# Antibody mutations at a mixed polar and apolar site on a DUF6894 protein

The site on this Rhizobium DUF6894 domain-containing protein sets leucine, isoleucine and alanine side chains beside a helical stretch of acids and arginines. A binder has to cover the apolar surface without burying charges that lack a partner.

Target sequence: MPRFYFNILSEAGSLDDWEGTELPDLDAARMEAVRDARALMSSAVLLGYDIASRSVEIRNETGDILLVLPFSEAVKRVG

Starting antibody Fv: VH: QVQLVQSGAEVKKPGSSVKVSCKASGGRSLYHPLSWVRQAPGQGLEYLGEVLRLLDLTNYNKKFKGRVTITADKSTSTAYMELSSLRSEDTAVYYCARLTPNDTYPEDLEAYWGQGTMVTVSS VL: DVVMTQSPLSLPVTLGQPASISCRSSQSLLDSDGDNLLNWFQQRPGQSPRRLIYKGSNRASGVPDRFSGSGSGTDFTLKISRVEAEDVGVYYCMQSLQAPLTFGQGTKLEIK

The two are predicted to dock like this:
Amino acid sequence: MPRFYFNILSEAGSLDDWEGTELPDLDAARMEAVRDARALMSSAVLLGYDIASRSVEIRNETGDILLVLPFSEAVKRVG
Amino acid sequence: QVQLVQSGAEVKKPGSSVKVSCKASGGRSLYHPLSWVRQAPGQGLEYLGEVLRLLDLTNYNKKFKGRVTITADKSTSTAYMELSSLRSEDTAVYYCARLTPNDTYPEDLEAYWGQGTMVTVSS
Amino acid sequence: DVVMTQSPLSLPVTLGQPASISCRSSQSLLDSDGDNLLNWFQQRPGQSPRRLIYKGSNRASGVPDRFSGSGSGTDFTLKISRVEAEDVGVYYCMQSLQAPLTFGQGTKLEIK
Repeated sequence: MPRFYFNILSEAGSLDDWEGTELPDLDAARMEAVRDARALMSSAVLLGYDIASRSVEIRNETGDILLVLPFSEAVKRVG
Repeated sequence: QVQLVQSGAEVKKPGSSVKVSCKASGGRSLYHPLSWVRQAPGQGLEYLGEVLRLLDLTNYNKKFKGRVTITADKSTSTAYMELSSLRSEDTAVYYCARLTPNDTYPEDLEAYWGQGTMVTVSS
Repeated sequence: DVVMTQSPLSLPVTLGQPASISCRSSQSLLDSDGDNLLNWFQQRPGQSPRRLIYKGSNRASGVPDRFSGSGSGTDFTLKISRVEAEDVGVYYCMQSLQAPLTFGQGTKLEIK
């Protein structure tokens, strides 16, 4: 299975995923990134922080950027 | 497979510090909060603190009045808990744990505990 | 902080009989999704704890079905339908709704 790397991007720079995760395809990687973003936002809210401005950057093993998912796009806003 | 392996037992004098390591392997270890919990002999479980390493967010039990410091080395997937100004009542087994209080991953519904590190504070 | 109170603290039980452990929180453990963020852990003598129940009533993987969790909000119960020798140990409830994570005092289960 291909290995994907899930970096967290913020104004302070990139927090790199050195371990990576083996997933069957990019669709699976995108779903994983959505779950990660939701989990991190949930944890941050409990601690009193809004991190919706951050993003997940998905790279392959050769370092190519495959997708950048803003945290804000991992949730749906309900007015 | 998630595995938490801790450093070995320590004997310390009152007033000194101890630093316990916890190597977390498997899964997406940096993305999950890591908690430190201790247990004095014959006593219950007591939370020391927690770190969400990806965001550099920490929570410390205020009971310890700043004596606990939790750090991490991302390159080795190792977390550290340091307890300063040791007292005899700090004698306990210290655990690192992945308790995942807000984890939404189906495969990560399990809790993971390190093997524990005995810290003995004696004069 | 959320205070967790267990009862009883000592639970001698006859082999094969049921056991029941109560846990009460100082505030509701319901999250915004309606989940009760209450966990039960078992610690056998000389071992690290292991999780039995998450979200109030869900058994963790590999946990025998004689263990069940119930309750909501502030009052929770762990039941063992028929106690076996391997069930000896200390049982803890823990809330995971907010930091700091807090535990009940523990219930020591012993075979009479």

All structures and outcomes here are computed predictions, with no experimental measurement behind them. Antibody residues carry H: for the heavy chain or L: for the light chain and are numbered sequentially along each. Residues without a prefix belong to the target. Each variant is made from, and compared with, the parent sequence, meaning the best design so far.

## H:asparagine 102 to serine and H:glutamate 107 to histidine

In CDR-H3, H:Asn102 grazes Ser42 and Ser43, while H:Glu107 lies near the like charge of Glu32. The variant scores level with the parent sequence and is not kept. Neither new residue holds a contact, so any relief of repulsion may be small or offset by the other mutation.

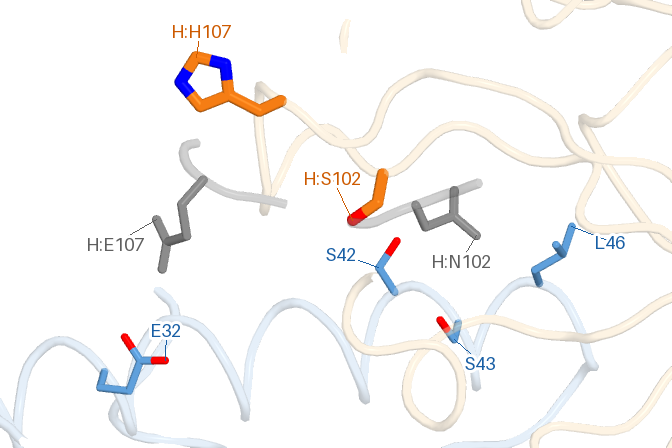
H:asparagine 102 to serine and H:glutamate 107 to histidine, with old side chains in gray, new ones in orange, and the target's Glu32, Ser42, Ser43 and Leu46 in blue. Dashes in these pictures mark polar contacts in a single prediction; the discussion ignores those that don't recur across predictions.

## H:leucine 52 to glutamate

H:Leu52 of CDR-H2 rests against Leu40. With glutamate there, the antibody is predicted to bind worse, and leucine stays. No reliable model of the complex emerges, but the likely cost is stripping water from a carboxylate beside an apolar side chain.

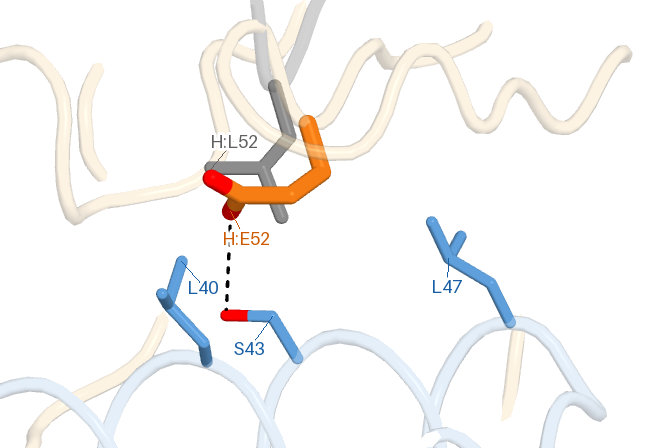
H:leucine 52 to glutamate, with Leu40, Ser43 and Leu47.

## H:leucine 54 to isoleucine

H:Leu54, also in CDR-H2, meets Ile8, Leu15 and Leu40. Its isomer scores about the same and is not adopted. H:Ile54 retains only Leu15, while H:Asn59 picks up Leu47, which may compensate for the lost packing.

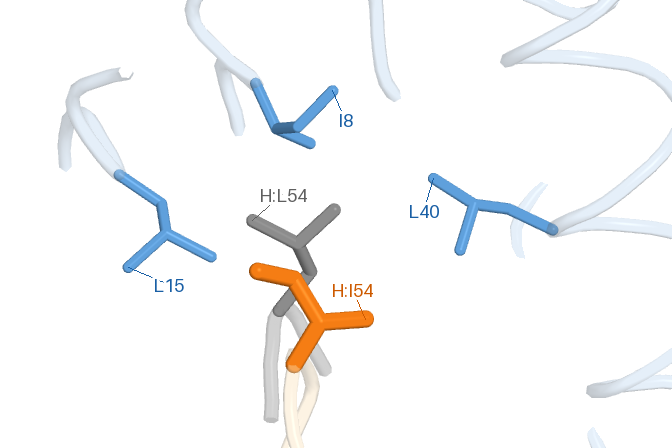
H:leucine 54 to isoleucine, with Ile8, Leu15 and Leu40.

## H:leucine 30 to phenylalanine and H:tyrosine 31 to phenylalanine

In CDR-H1, H:Leu30 has no lasting contact, whereas H:Tyr31 lies against Phe6 and Asp36 and hydrogen bonds to the Phe6 backbone. Predicted binding is essentially unchanged, and the parent sequence stands. H:Phe30 remains unengaged, H:Phe31 contacts Asp36 and Leu40, and H:Asn102 gains Ala39. The new packing may balance the missing hydrogen bond.

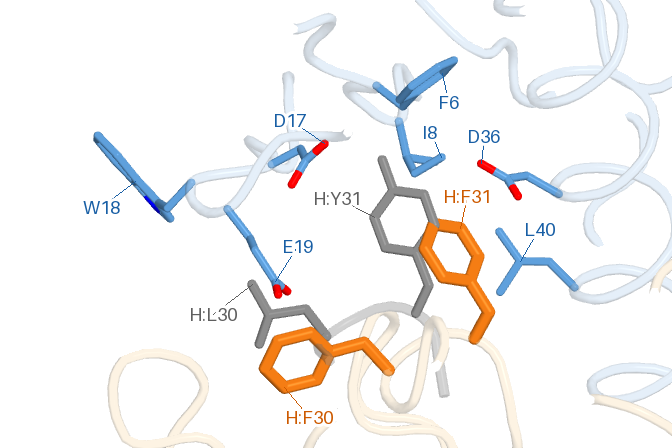
H:leucine 30 and H:tyrosine 31 each to phenylalanine, with target residues including Phe6, Asp36 and Leu40.

## H:serine 29 to aspartate, H:arginine 53 to alanine and H:leucine 57 to valine

H:Ser29 of CDR-H1 brushes Glu19. In CDR-H2, H:Arg53 has no regular partner and H:Leu57 covers Leu47 and Tyr49. The variant scores below the parent sequence and is dropped, with its placement on the target uncertain. Aspartate may repel Glu19 and valine may fall short of the apolar pair, but the mutations cannot be judged separately.

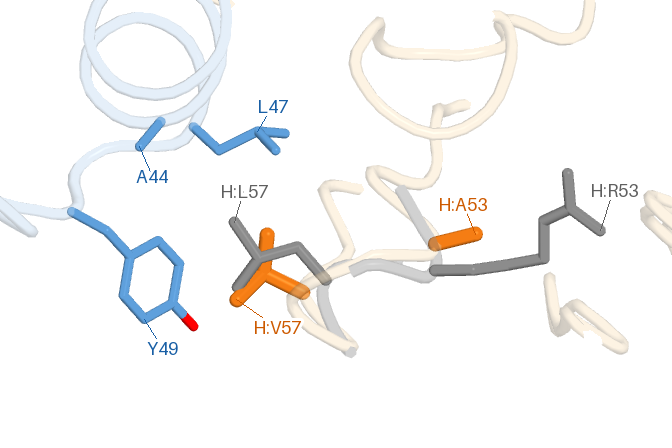
H:leucine 57 to valine and H:arginine 53 to alanine, with Ala44, Leu47 and Tyr49.

## H:glycine 26 to methionine, H:leucine 54 to tyrosine and H:leucine 55 to valine

H:Gly26 of CDR-H1 just reaches Glu19. H:Leu54 sits among Ile8, Leu15 and Leu40, and its neighbor H:Leu55 loosely borders Leu40, Ala44, Ile51 and Arg54. This combination is expected to be a weaker binder and is discarded. The model is too uncertain to assign contacts. Tyrosine could crowd the patch, valine could underfill it, or losing glycine could strain the loop.

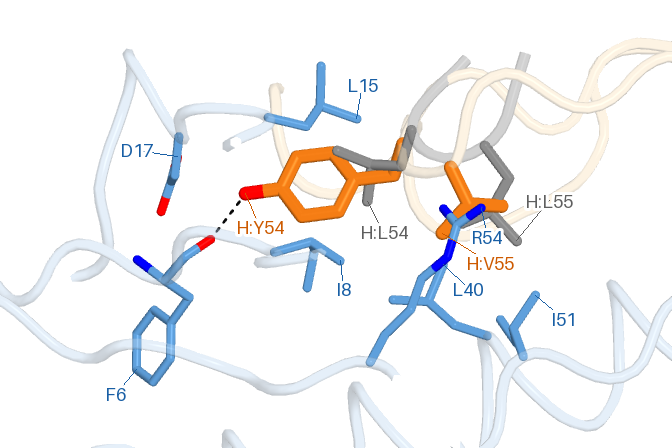
H:leucine 54 to tyrosine and H:leucine 55 to valine, with target residues including Ile8, Leu15, Leu40 and Ile51.

## H:tyrosine 31 to serine and H:leucine 55 to serine

H:Tyr31 engages Phe6 and Asp36, and H:Leu55 skims the surface around Leu40 and Ile51. The double serine variant is predicted to bind worse and is set aside. It yields no dependable bound arrangement. Two small polar residues probably leave uncovered the surface that the larger side chains shield from water.

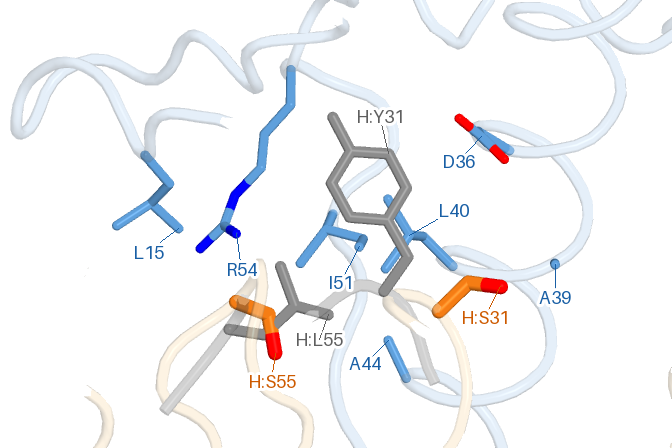
H:tyrosine 31 and H:leucine 55 each to serine, with target residues including Asp36, Leu40 and Ile51.

## H:leucine 55 to phenylalanine

H:Leu55 makes only glancing contact with Leu40, Ala44, Ile51 and Arg54. The phenylalanine variant scores above the parent sequence and replaces it. The ring packs against Ile8, Leu15, Leu40, Ile51 and Arg54, and H:Leu52 gains Ala44. In this background, the larger apolar group appears to fill space that leucine leaves open.

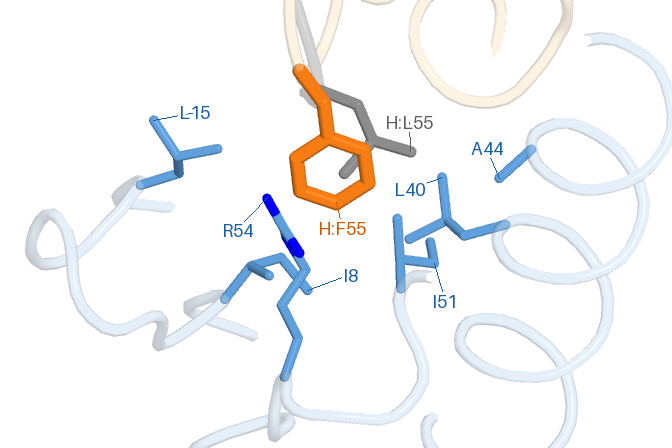
H:leucine 55 to phenylalanine, with Ile8, Leu15, Leu40, Ala44, Ile51 and Arg54.

## H:proline 33 to alanine

H:Pro33 of CDR-H1 leans on Ser43. The variant is expected to bind about equally well, so proline is retained. H:Ala33 touches Leu47 instead, suggesting an even trade of small contacts.

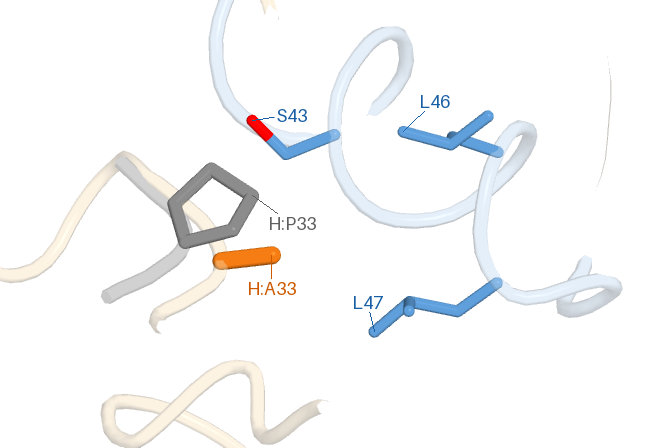
H:proline 33 to alanine, with Ser43, Leu46 and Leu47.

## H:arginine 53 to methionine

H:Arg53 lies between contacting residues of CDR-H2 but does not itself engage the target. The variant is predicted to bind better and becomes the parent sequence. Methionine finds no stable partner either, so contacts do not explain the gain. An indirect effect on loop shape or charge is possible.

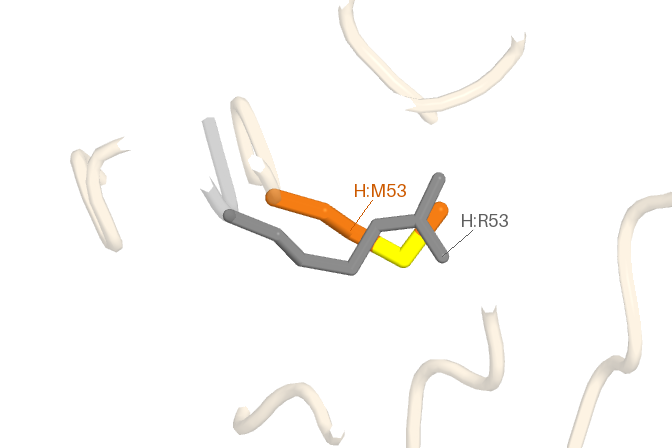
H:arginine 53 to methionine, with no target residue near enough to draw.

## H:threonine 104 to glycine and L:alanine 60 to aspartate

H:Thr104 of CDR-H3 presses on Arg35, Arg38 and Ala39, while L:Ala60 of CDR-L2 has no consistent contact. The pair scores above the parent sequence, and both mutations are carried forward. H:Gly104 only grazes Arg35 and Ala39, and L:Asp60 stays unengaged. Glycine might let the loop settle more easily, but no added contact accounts for the result and neither mutation is tested alone.

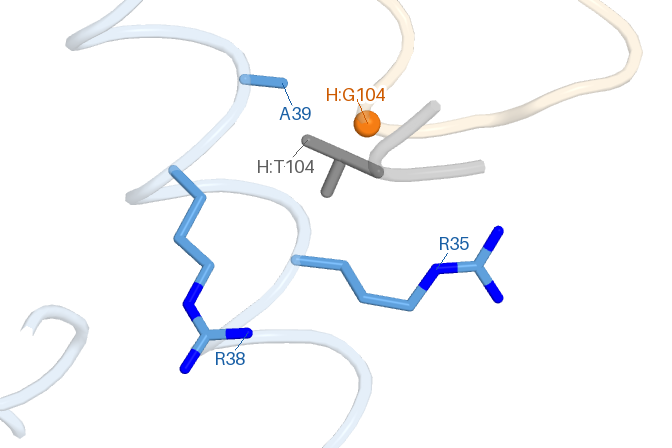
H:threonine 104 to glycine, with Arg35, Arg38 and Ala39.

## H:tyrosine 31 to phenylalanine

H:Tyr31 now hydrogen bonds to Asp36, lies against Asp36 and Leu40, and has a backbone hydrogen bond to Ser43. Without its hydroxyl, the antibody is expected to be a weaker binder, so tyrosine stays.

H:Phe31 preserves everything except the hydrogen bond to Asp36. Elsewhere, H:Arg28 gains salt bridges to Glu32 and Asp36, H:Tyr105 trades its Ala39 contact for a hydrogen bond to the Glu32 backbone, and H:Asn59 loses its bond to the Leu47 backbone. The same mutation is tolerated earlier alongside H:Phe30, so the hydroxyl's value probably depends on its surroundings, here its pairing with Asp36.

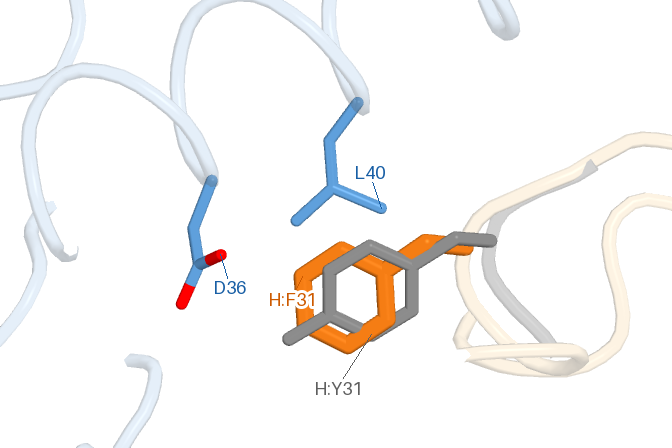
H:tyrosine 31 to phenylalanine, with Asp36 and Leu40.

## L:alanine 99 to arginine

L:Ala99 of CDR-L3 makes faint contact with Leu46. The variant scores on a par with the parent sequence and is not taken up. Arginine only skims Leu46 and Leu47, while H:Asn59 loses its bond to the Leu47 backbone and H:Thr100 leaves Leu46. A long charged side chain seems to offer these leucines little.

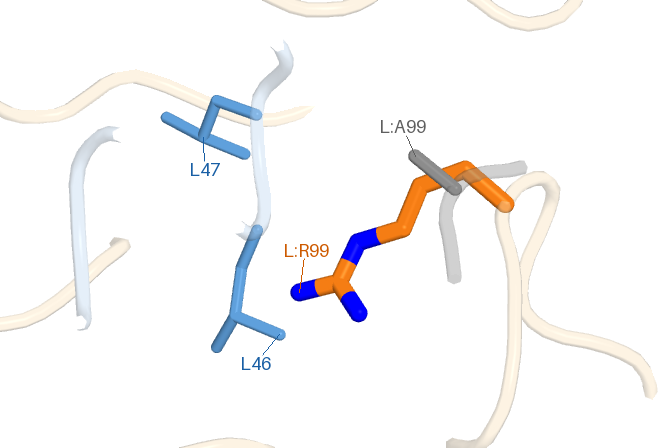
L:alanine 99 to arginine, with Leu46 and Leu47.

## H:phenylalanine 55 to leucine, H:glycine 104 to asparagine and L:alanine 99 to leucine

H:Phe55 contacts Ile8, Leu15, Leu40, Ile51 and Arg54. H:Gly104 lightly touches Arg35 and Ala39, as L:Ala99 does Leu46. The variant is predicted to bind better, and all three mutations enter the parent sequence.

H:Leu55 keeps only Leu40, but H:Asn104 settles against Arg38 and Ala39, and L:Leu99 covers Leu46 and Leu47. H:Leu57 gains Ala44, and H:Arg28 comes near the like charge of Arg35. H:Tyr31 loses its packing against Asp36 and its backbone bond to Ser43, and H:Glu50 leaves Leu47. New packing by the CDR3 loops may outweigh these losses, although no single mutation can be credited.

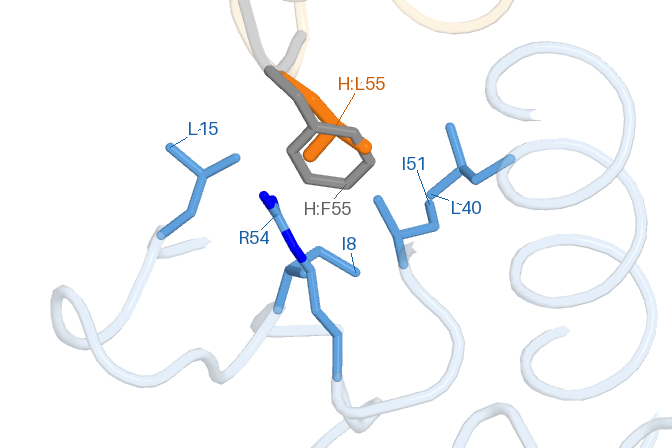
H:phenylalanine 55 to leucine, with Ile8, Leu15, Leu40, Ile51 and Arg54.

## H:leucine 52 to proline, H:asparagine 59 to tyrosine and H:tyrosine 105 to alanine

In CDR-H2, H:Leu52 now rests on Ser43 and H:Asn59 on Leu47. H:Tyr105 of CDR-H3 lies across Arg35 and Ala39 and hydrogen bonds to Asp36. The variant scores far below the parent sequence and is rejected. Its bound position cannot be modelled with confidence. Alanine removes both ring and hydroxyl, proline may distort CDR-H2, and the new tyrosine may crowd Leu47, so any of them could contribute.

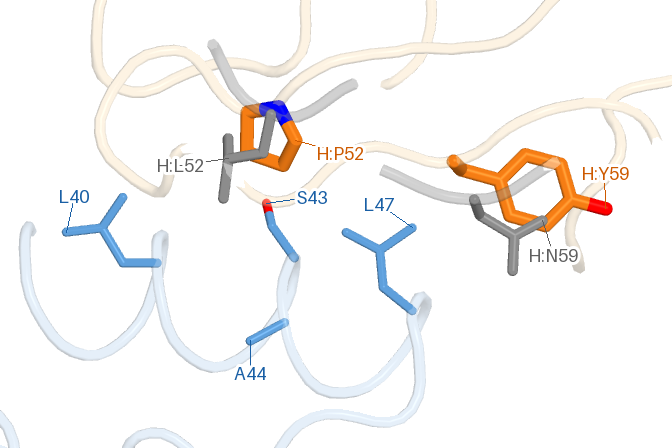
H:leucine 52 to proline and H:asparagine 59 to tyrosine, with Leu40, Ser43, Ala44 and Leu47.

## The resulting design

Best sequence overall: VH: QVQLVQSGAEVKKPGSSVKVSCKASGGRSLYHPLSWVRQAPGQGLEYLGEVLMLLDLTNYNKKFKGRVTITADKSTSTAYMELSSLRSEDTAVYYCARLTPNDNYPEDLEAYWGQGTMVTVSS VL: DVVMTQSPLSLPVTLGQPASISCRSSQSLLDSDGDNLLNWFQQRPGQSPRRLIYKGSNRDSGVPDRFSGSGSGTDFTLKISRVEAEDVGVYYCMQSLQLPLTFGQGTKLEIK

This design scores far above the starting antibody, and its interface is predicted with confidence. Its net mutations are H:arginine 53 to methionine, H:threonine 104 to asparagine, L:alanine 60 to aspartate and L:alanine 99 to leucine.

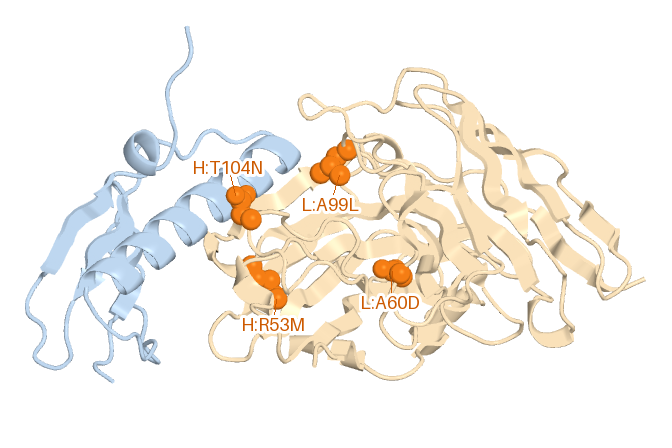
The final complex, with the target in pale blue, the antibody in pale orange and side chains that differ from the start as orange spheres.

## What the target asks of a binder

The predictions favor apolar side chains over the apolar surface: H:Leu54 and H:Leu55 around Leu15 and Leu40, H:Leu57 on Ala44 and Tyr49, and L:Leu99 on Leu46 and Leu47, with H:Leu52 nearby on Ser43. H:Phe55 is favored as a single mutation, although the best combination has leucine there. H:Met53 is preferred to arginine without any direct contact.

Along the charged stretch of helix, they favor neutral residues that can both pack and hydrogen bond. H:Tyr105 pairs with Asp36, H:Asn102 bonds to Ser43 and the Ala39 backbone, and H:Asn104 lies against Arg38 and Ala39. H:Glu107 adds a salt bridge to Arg35. Support for these residues, as for H:Leu57 and L:Leu99, comes from modelled contacts and combined mutations. A single mutation favors H:Tyr31 over phenylalanine where the hydroxyl reaches Asp36.

The predictions disfavor glutamate in place of H:Leu52. They also disfavor combinations that cut H:Tyr31, H:Leu55, H:Leu57 or H:Tyr105 down to smaller side chains, or that put tyrosine or proline into the contacting positions tested in CDR-H2.